The target is a bacterial thioredoxin family protein; many members of this family exchange disulfides through a pair of cysteines. The binder is a small helical protein of 64 residues.

Target sequence: MSLAVIKFSSEECGICHKMSFYDKKVAEELGLEFIDVKMQDTTAYRKYRKILLTQYPDKSEMGWPTYIICNSPEGEFQIVGEVKGGHPKGEFRSRLQEVLDSTGNQN
Starting binder sequence: QSAAARYREGMSPGDALLEFQDEYRAAGSRRERRELFRLYRDVFRRMGYTRRQARRMLRKVAAQ

Here is the predicted structure of the unmutated complex.
């Protein structure tokens, strides 16, 4: 099973910018594809936002950043985990690892 | 139907940008586009964005 992280973010979000110094690198070190979806990139946002709301209708009011861990990110993806908000690098790694542990994908 | 009415039902900033873009592209005149820009600037102001932040987001999306 191949997993990806979709970061829902904004160019106007200071926490999103701070996280960008390490979030992609940490995700890739854990073997995850990383996709940054900024709300100002409306083509990408329309695509990924629609799929997210199909599975999580309550995310109509979501904060930034929100990290969605999923399989099959380019089609109708299935969400296997979530990391809400910004975190220090070590904690971000731990939270992603917890999602990987829960899916059996840490081999 | 006004963006302000849709905004009051918990619309996220990203969704508001999508609605703005759709209406902006569909507008039939420069006057209509200018009015849409002002309306959505006010929407983002109510969400807590500064006037400068709102203008930046709307200009970027309008150019797409």
């Amino acid at each position: 099973m191949s997993l990806a992280v979709i970061k829902f973010s904004s160019e106007e979000c200071g926490i999103c910018h701070k996280m960008s110094f390490y979030d992609k690198k940490v995700a890739e070190e854990l073997g995850l594809e990383f996709i940054d979806v900024k709300m100002q990139d409306t083509t990408a946002y329309r695509k990924y936002r629609k799929i997210l709301l199909t599975q999580y209708p309550d995310k109509s009011e979501m904060g930034w950043p929100t990290y969605i861990i999923c399989n099959s990110p380019e089609g109708e993806f299935q969400i296997v985990g979530e990391v809400k908000g910004g975190h220090p690098k070590g904690e971000f790694r731990s939270r992603l690892q917890e999602v990987l542990d829960s899916t059996g994908n840490q081999n | 139907q006004s963006a302000a009415a849709r905004y009051r039902e918990g619309m996220s900033p990203g969704d508001a940008l999508l609605e703005f873009q759709d209406e902006y592209r569909a507008a039939g005149s420069r006057r209509e586009r200018r009015e849409l820009f002002r309306l959505y600037r006010d929407v983002f102001r109510r969400m807590g964005y500064t006037r400068r932040q709102a203008r930046r987001m709307l200009r970027k999306v309008a150019a797409q």

The site combines two kinds of surface. Target residues T42, Y45, R46 and R49 lie on a helix, with positive charge at the two arginines. Around them, M39, Q40 and W64 sit in loops, as do the acidic E11 and E12, while F8, L52 and M62 add nonpolar surface nearby. In the starting design, binder helix 2 lies over the target helix and M39: L18 packs against T42, Y45 and R46, while D15 and D22 pair with R49 and R46. Binder helix 4 faces the acidic loop, where K60 pairs with E11 and R56 with E12. The binder's last residue, Q64, hydrogen-bonds to Q40 and T42.

Structures here are modelled, and each verdict on binding is a prediction resting on the computed quality of the modelled interface, not a measurement. The baseline is the best design so far, beginning with the starting design.

Trial 1. What happens to the starting design with G14->S, early in binder helix 2, and Q64->Y, in the C-terminal loop?

Result: Predicted affinity falls sharply, and the baseline stands. G14 only grazes target M39, Y45 and W64, whereas Q64 hydrogen-bonds to T42 and to the backbone of Q40 and T42. The model gives no reliable placement for the new side chains. Tyrosine lacks glutamine's amide, which may cost some of those bonds, but the two substitutions cannot be separated.

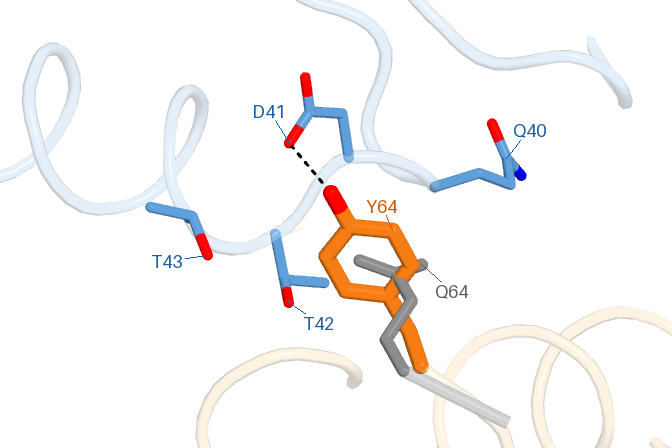
Q64->Y near target Q40, D41, T42 and T43, with the old side chain gray, the new one orange and the target blue. These views use one predicted model apiece and draw its polar contacts as dashes; the text counts only contacts that most of the models share.

Trial 2. How does the same baseline respond to G14->I in helix 2 and Q53->R in helix 4?

Result: The predicted effect is strongly negative, so neither substitution is kept. G14 has only slight contact with the target, and Q53 packs against target E12. No dependable new contacts can be read. Isoleucine's branched bulk may fit poorly at 14, though the pair leaves this open.

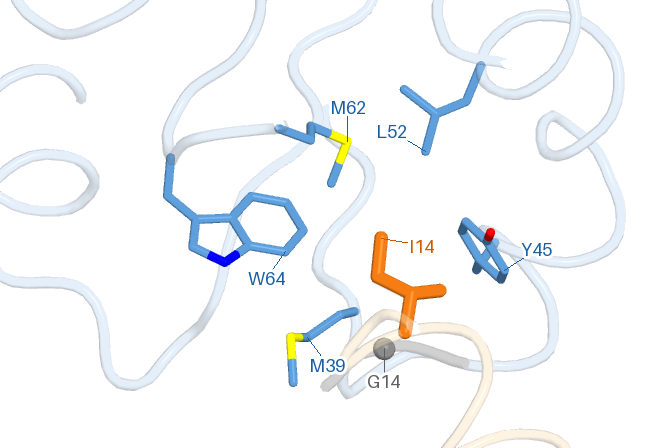
G14->I near target M39, Y45, L52, M62 and W64.

Trial 3. D15->Q in helix 2 is combined with M57->R in helix 4. Is the complex stabilized?

Result: No, the pair is predicted to destabilize the complex severely, and the baseline is unchanged. D15 forms a salt bridge with target R49, and M57 packs on target E12. Glutamine is neutral, so losing the charge opposite R49 is a likely part of the cost; the new arrangement itself is not modelled with confidence.

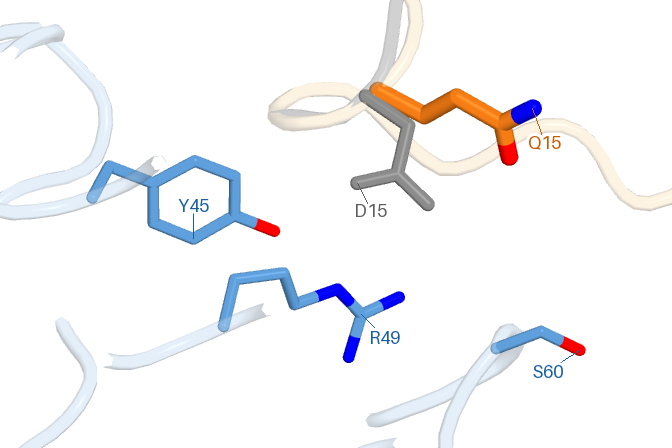
D15->Q laid onto the earlier design's pose, near target Y45, R49 and S60.

Trial 4. What do G14->M in helix 2 and K60->R in helix 4 do to the starting design?

Result: Predicted binding is much weaker, and the starting design remains the baseline. G14 leaves target M39, Y45 and W64 almost untouched; K60 pairs with target E11 and packs on Q40. Arginine keeps K60's positive charge, so methionine's long, flexible chain may be the greater problem, but the uncertain model cannot confirm it.

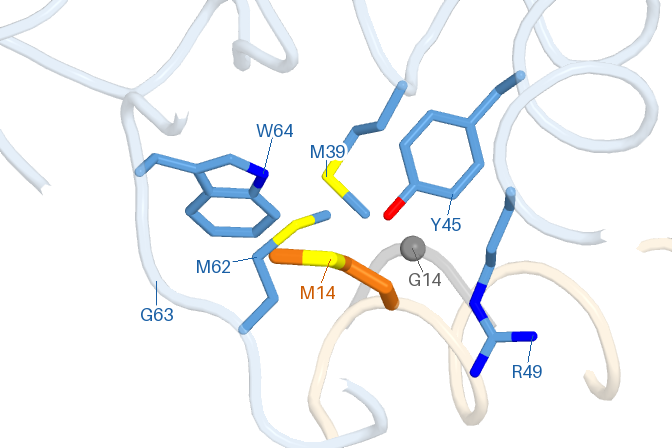
G14->M near target M39, Y45, R49, M62, G63 and W64.

Trial 5. Two helix 2 positions change: L17->W and D22->Q. Which way does the prediction move?

Result: Steeply down, with predicted affinity far below the baseline, which is retained. L17 packs on target M39 and Q40, and D22 pairs with target R46. Tryptophan is much larger than leucine and glutamine carries no charge, so either change could plausibly hurt; no trustworthy new contacts decide between them.

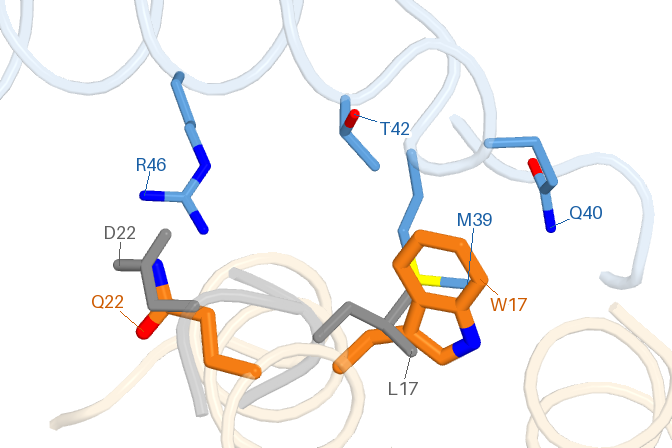
L17->W and D22->Q near target M39, Q40, T42 and R46.

Trial 6. What follows from P13->K and G14->S, neighbors at the start of helix 2?

Result: Predicted binding is greatly reduced, and both substitutions are dropped. P13 packs on target M39 and W64, beside the light contact made by G14. Lysine's charge probably suits that nonpolar surface less well than proline. The new side chains have no reliable modelled position, and the individual effects remain mixed.

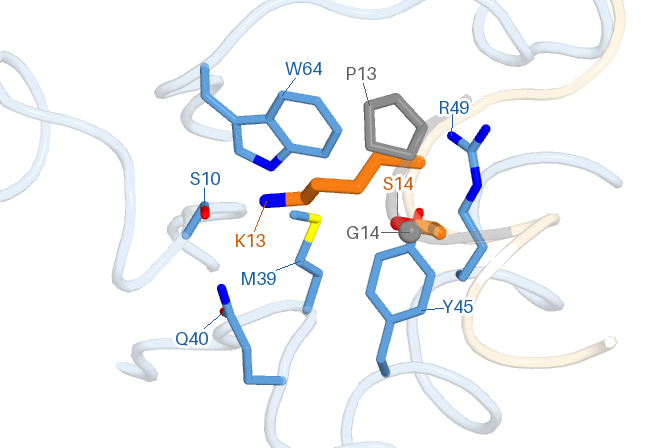
P13->K and G14->S laid onto the earlier design's pose, near target S10, M39, Q40, Y45, R49 and W64.

Trial 7. Helix 4 takes two leucines, Q53->L and K60->L. Does the target's acidic loop accept them?

Result: Predicted binding is weaker, and the baseline holds. L53 still packs on target E12, as Q53 does. L60, however, loses both the salt bridge with target E11 and the packing on Q40. Leucine cannot answer E11's negative charge, which probably explains at least part of the decline.

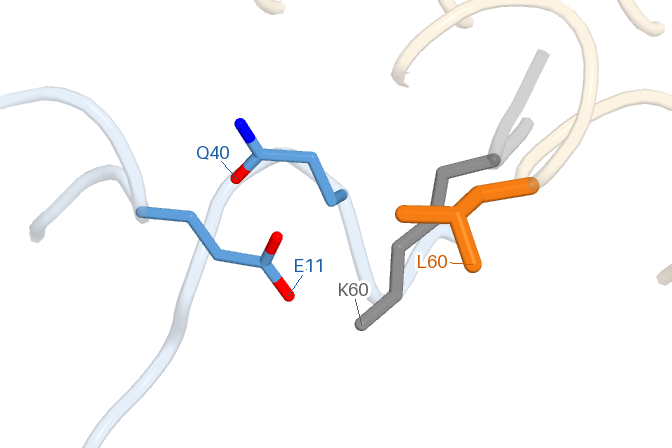
K60->L near target E11 and Q40.

Trial 8. E9->M in helix 1 is joined by G14->F in helix 2. What is the effect on the starting design?

Result: Predicted affinity rises, and this design becomes the baseline. Neither E9 nor M9 touches the target steadily. F14 replaces a near-empty contact with packing on target F8, M39, Y45, L52, M62 and W64. D15 also gains a hydrogen bond to Y45, and M57 packs on M39, while K60 loses its packing on E11. The aromatic ring's added nonpolar contact probably helps, although E9->M came with it.

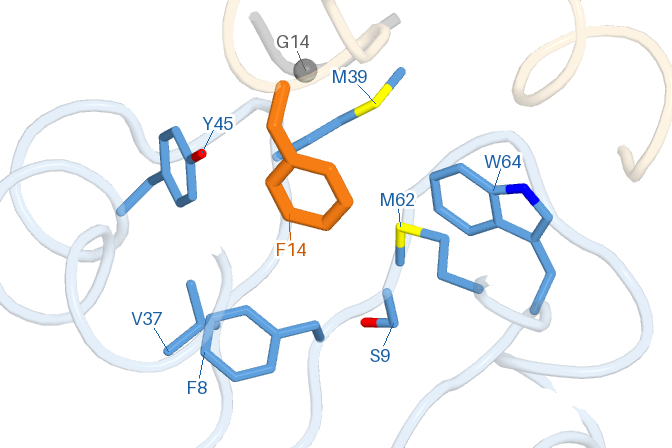
G14->F near target F8, S9, V37, M39, Y45, M62 and W64.

Trial 9. To the new baseline come A4->L in helix 1 and G10->S in the loop before helix 2. Do they matter?

Result: Yes, the predicted effect is positive, and both are carried forward. Residue 4 has no steady target contact before or after, and residue 10 merely grazes target K59 in both forms. The contacts do not explain the gain.

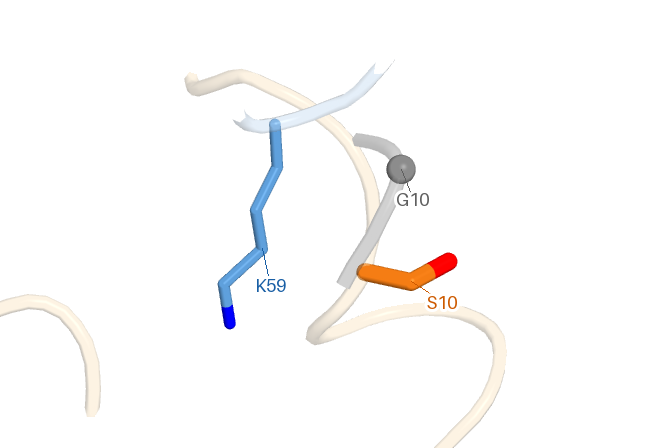
G10->S near target K59.

Trial 10. How does the updated baseline take L17->M in helix 2 and K60->R in helix 4?

Result: Predicted binding is essentially unchanged, and the baseline stays as it is. M17 keeps L17's packing on target M39 but not on Q40. R60 preserves the salt bridge with target E11 and adds packing on E11 and Q40, while binder Y49 loses its contact with M39. Both replacements keep the general character of the originals, which may be why so little changes.

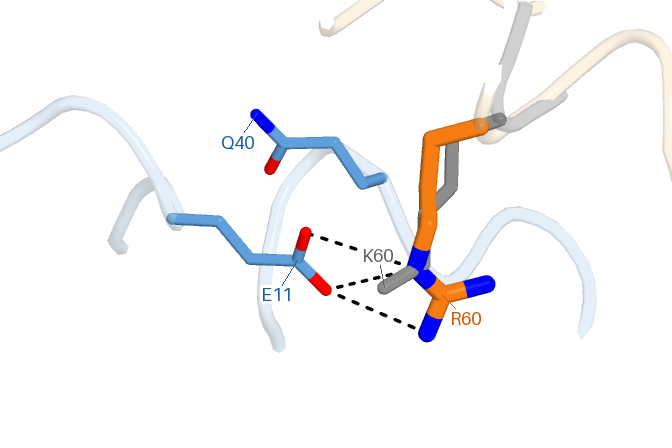
K60->R near target E11 and Q40.

Trial 11. F14->Y and D22->Y both place tyrosines in helix 2. What is predicted?

Result: The pair is predicted to destabilize the complex strongly, and the baseline survives. F14 packs on a broad target surface from F8 and S9 through M39 and Y45 to L52, M62 and W64; D22 pairs with R46. Losing D22's charge is a likely cost, and tyrosine's hydroxyl may be unwelcome at 14. Without a dependable model, the blame cannot be divided.

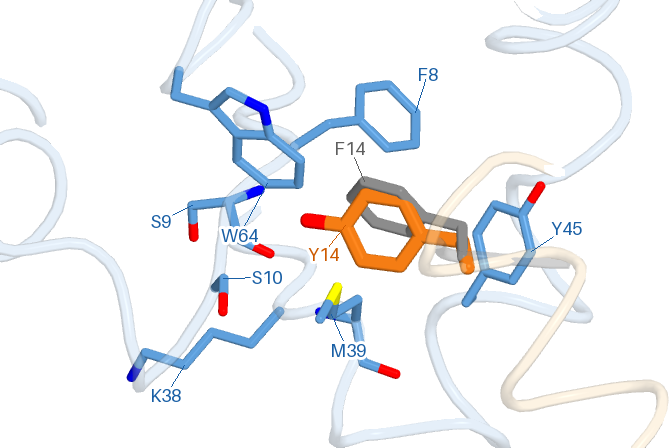
F14->Y laid onto the earlier design's pose, near target F8, S9, S10, K38, M39, Y45 and W64.

Trial 12. What happens with L18->E in the middle of helix 2 and Q64->M at the C-terminus?

Result: Predicted affinity drops by a large margin, and the baseline is kept. L18 packs on target T42, Y45 and R46, while Q64 bonds to T42 and to the backbone of Q40 and T42. A charged glutamate probably suits L18's packed position poorly, and methionine cannot replace the amide's hydrogen bonds. The new contacts remain unresolved, as does each substitution's share.

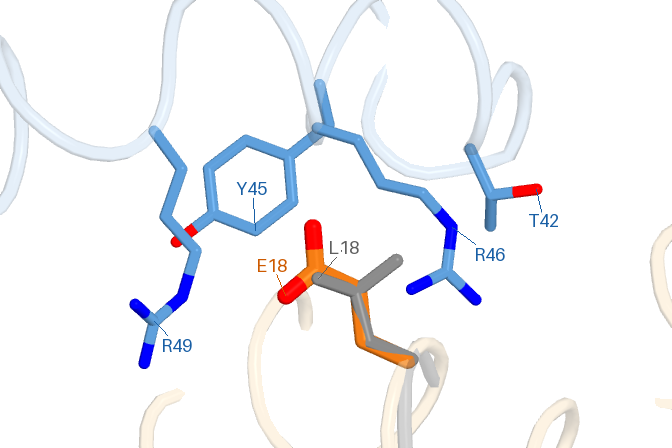
L18->E laid onto the earlier design's pose, near target T42, Y45, R46 and R49.

Trial 13. F14->W and E23->K both fall in helix 2. Does the baseline change?

Result: It does: predicted binding is improved, and both substitutions enter the baseline. W14 keeps all of F14's target contacts and adds K38. Residue 23 touches nothing steadily in either form, while Y49 and M57 lose their packing on M39. The larger aromatic surface of tryptophan may outweigh those losses, but E23->K is not tested apart from it.

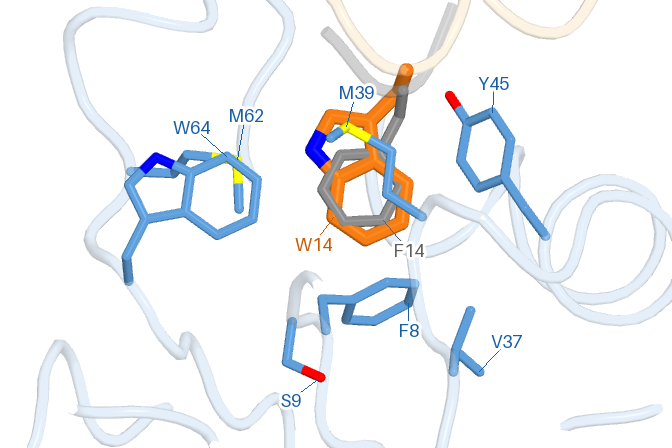
F14->W near target F8, S9, V37, M39, Y45, M62 and W64.

Trial 14. What do D15->E and Q21->R, both in helix 2, do to this baseline?

Result: The predicted effect is heavily negative, and neither is adopted. D15 bonds to target Y45 and pairs with R49; Q21 bonds to T42 and R46 and packs on T42. Glutamate retains the negative charge, but an arginine at 21 would bring positive charge towards R46, a plausible source of repulsion. The new placements are too uncertain to settle it.

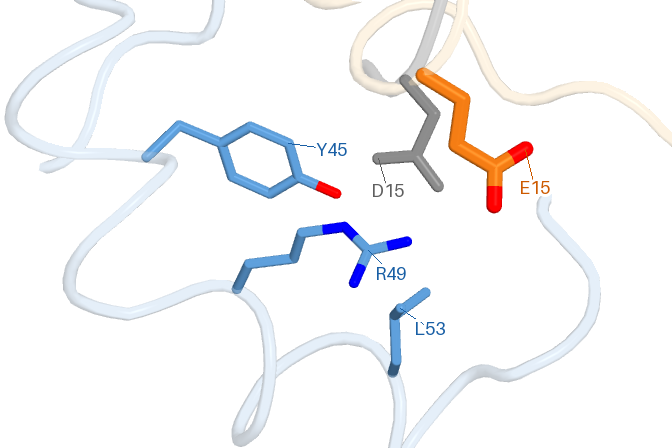
D15->E laid onto the earlier design's pose, near target Y45, R49 and L53.

Trial 15. L18->A in helix 2 is paired with M47->F in helix 3. How large is the effect?

Result: Predicted binding is plainly weaker, though without the steepest kind of fall, and the baseline remains. A18 loses the side-chain packing on target T42, Y45 and R46, keeping only a backbone hydrogen bond to R46. Residue 47 has no steady target contact. Small new contacts by D15, L17 and M57 do not compensate, and Q64 loses its bond to T42's backbone. Alanine's smaller side chain is the likeliest reason.

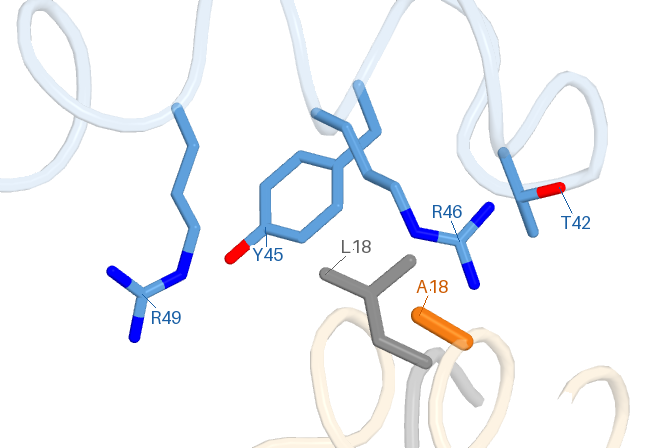
L18->A near target T42, Y45, R46 and R49.

Trial 16. What if L18->A is instead combined with W14->Y, also in helix 2?

Result: Predicted affinity falls far below the baseline, which is retained. Y14 still packs on target F8, M39, Y45, L52, M62 and W64 and bonds to S9's backbone, but no longer packs on S9 or K38. A18 again loses L18's packing. Shrinking two contact residues at once probably weakens the nonpolar interface, though their shares are not isolated.

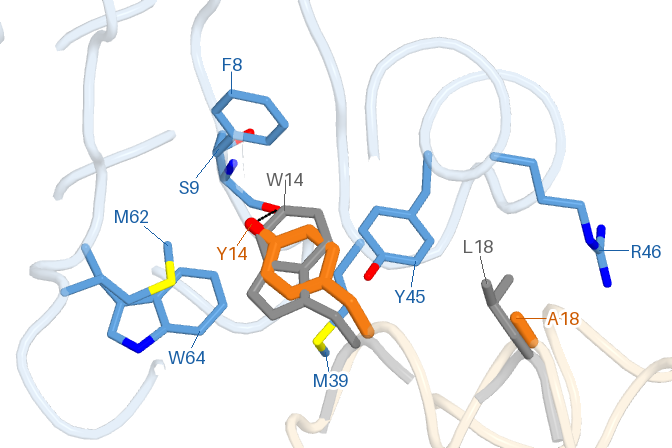
W14->Y and L18->A near target F8, S9, M39, Y45, R46, M62 and W64.

Trial 17. Helix 4 receives Q53->N and K60->Q. Can neutral, polar side chains serve here?

Result: Not by this prediction: the complex is strongly destabilized, and the baseline stands. N53 still packs on target E12. Q60 still packs on Q40 but exchanges the salt bridge with E11 for a hydrogen bond, and V61 loses its packing on Q40. The missing positive charge at 60 is a reasonable suspect, but the contacts hardly account for so large a fall.

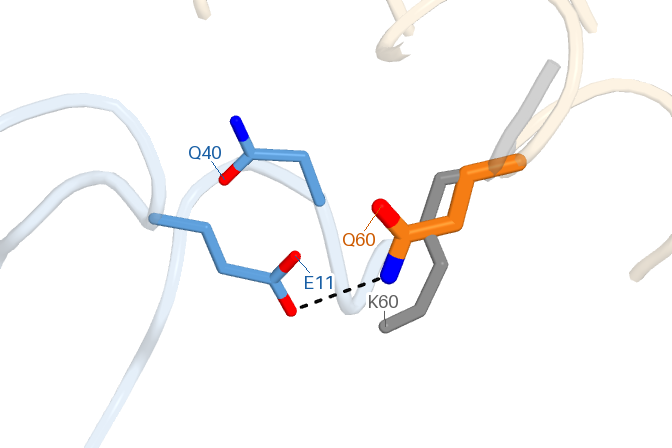
K60->Q near target E11 and Q40.

The overall best is the design from trial 13, carrying A4->L, E9->M, G10->S, G14->W and E23->K. Its predicted binding is far stronger than that of the starting design.

Final binder sequence: QSALARYRMSMSPWDALLEFQDKYRAAGSRRERRELFRLYRDVFRRMGYTRRQARRMLRKVAAQ

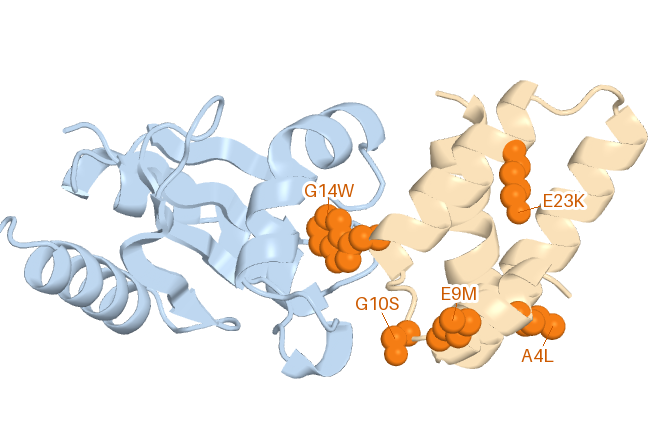
The whole final complex, with the target pale blue, the binder pale orange and the side chains that differ from the start shown as orange spheres.

What does this target want from a binder? The predictions favor a large, nonpolar aromatic at position 14, facing target F8, M39, Y45, L52, M62 and W64. Phenylalanine and then tryptophan appear in improved designs, while serine, isoleucine, methionine and tyrosine appear only in much weaker ones, always with a second substitution. Position 18 favors leucine's nonpolar bulk against T42, Y45 and R46; alanine and glutamate both accompany losses.

Charge matters around that core. Keeping aspartate at 15 and 22, opposite R49 and R46, is the safer choice, since every pair that altered either fell sharply. At position 60, a positive side chain suits E11: arginine is tolerated in one pair, whereas leucine and glutamine accompany losses. Glutamine at 21 and 64 is also best left alone, although neither was tested by itself. Position 17 appears to accept methionine, but tryptophan there remains doubtful.

The main things to avoid are small or polar replacements in the nonpolar core and the loss of charges that match the target's. Some gains came with substitutions that make little or no target contact, so the visible interface does not explain everything.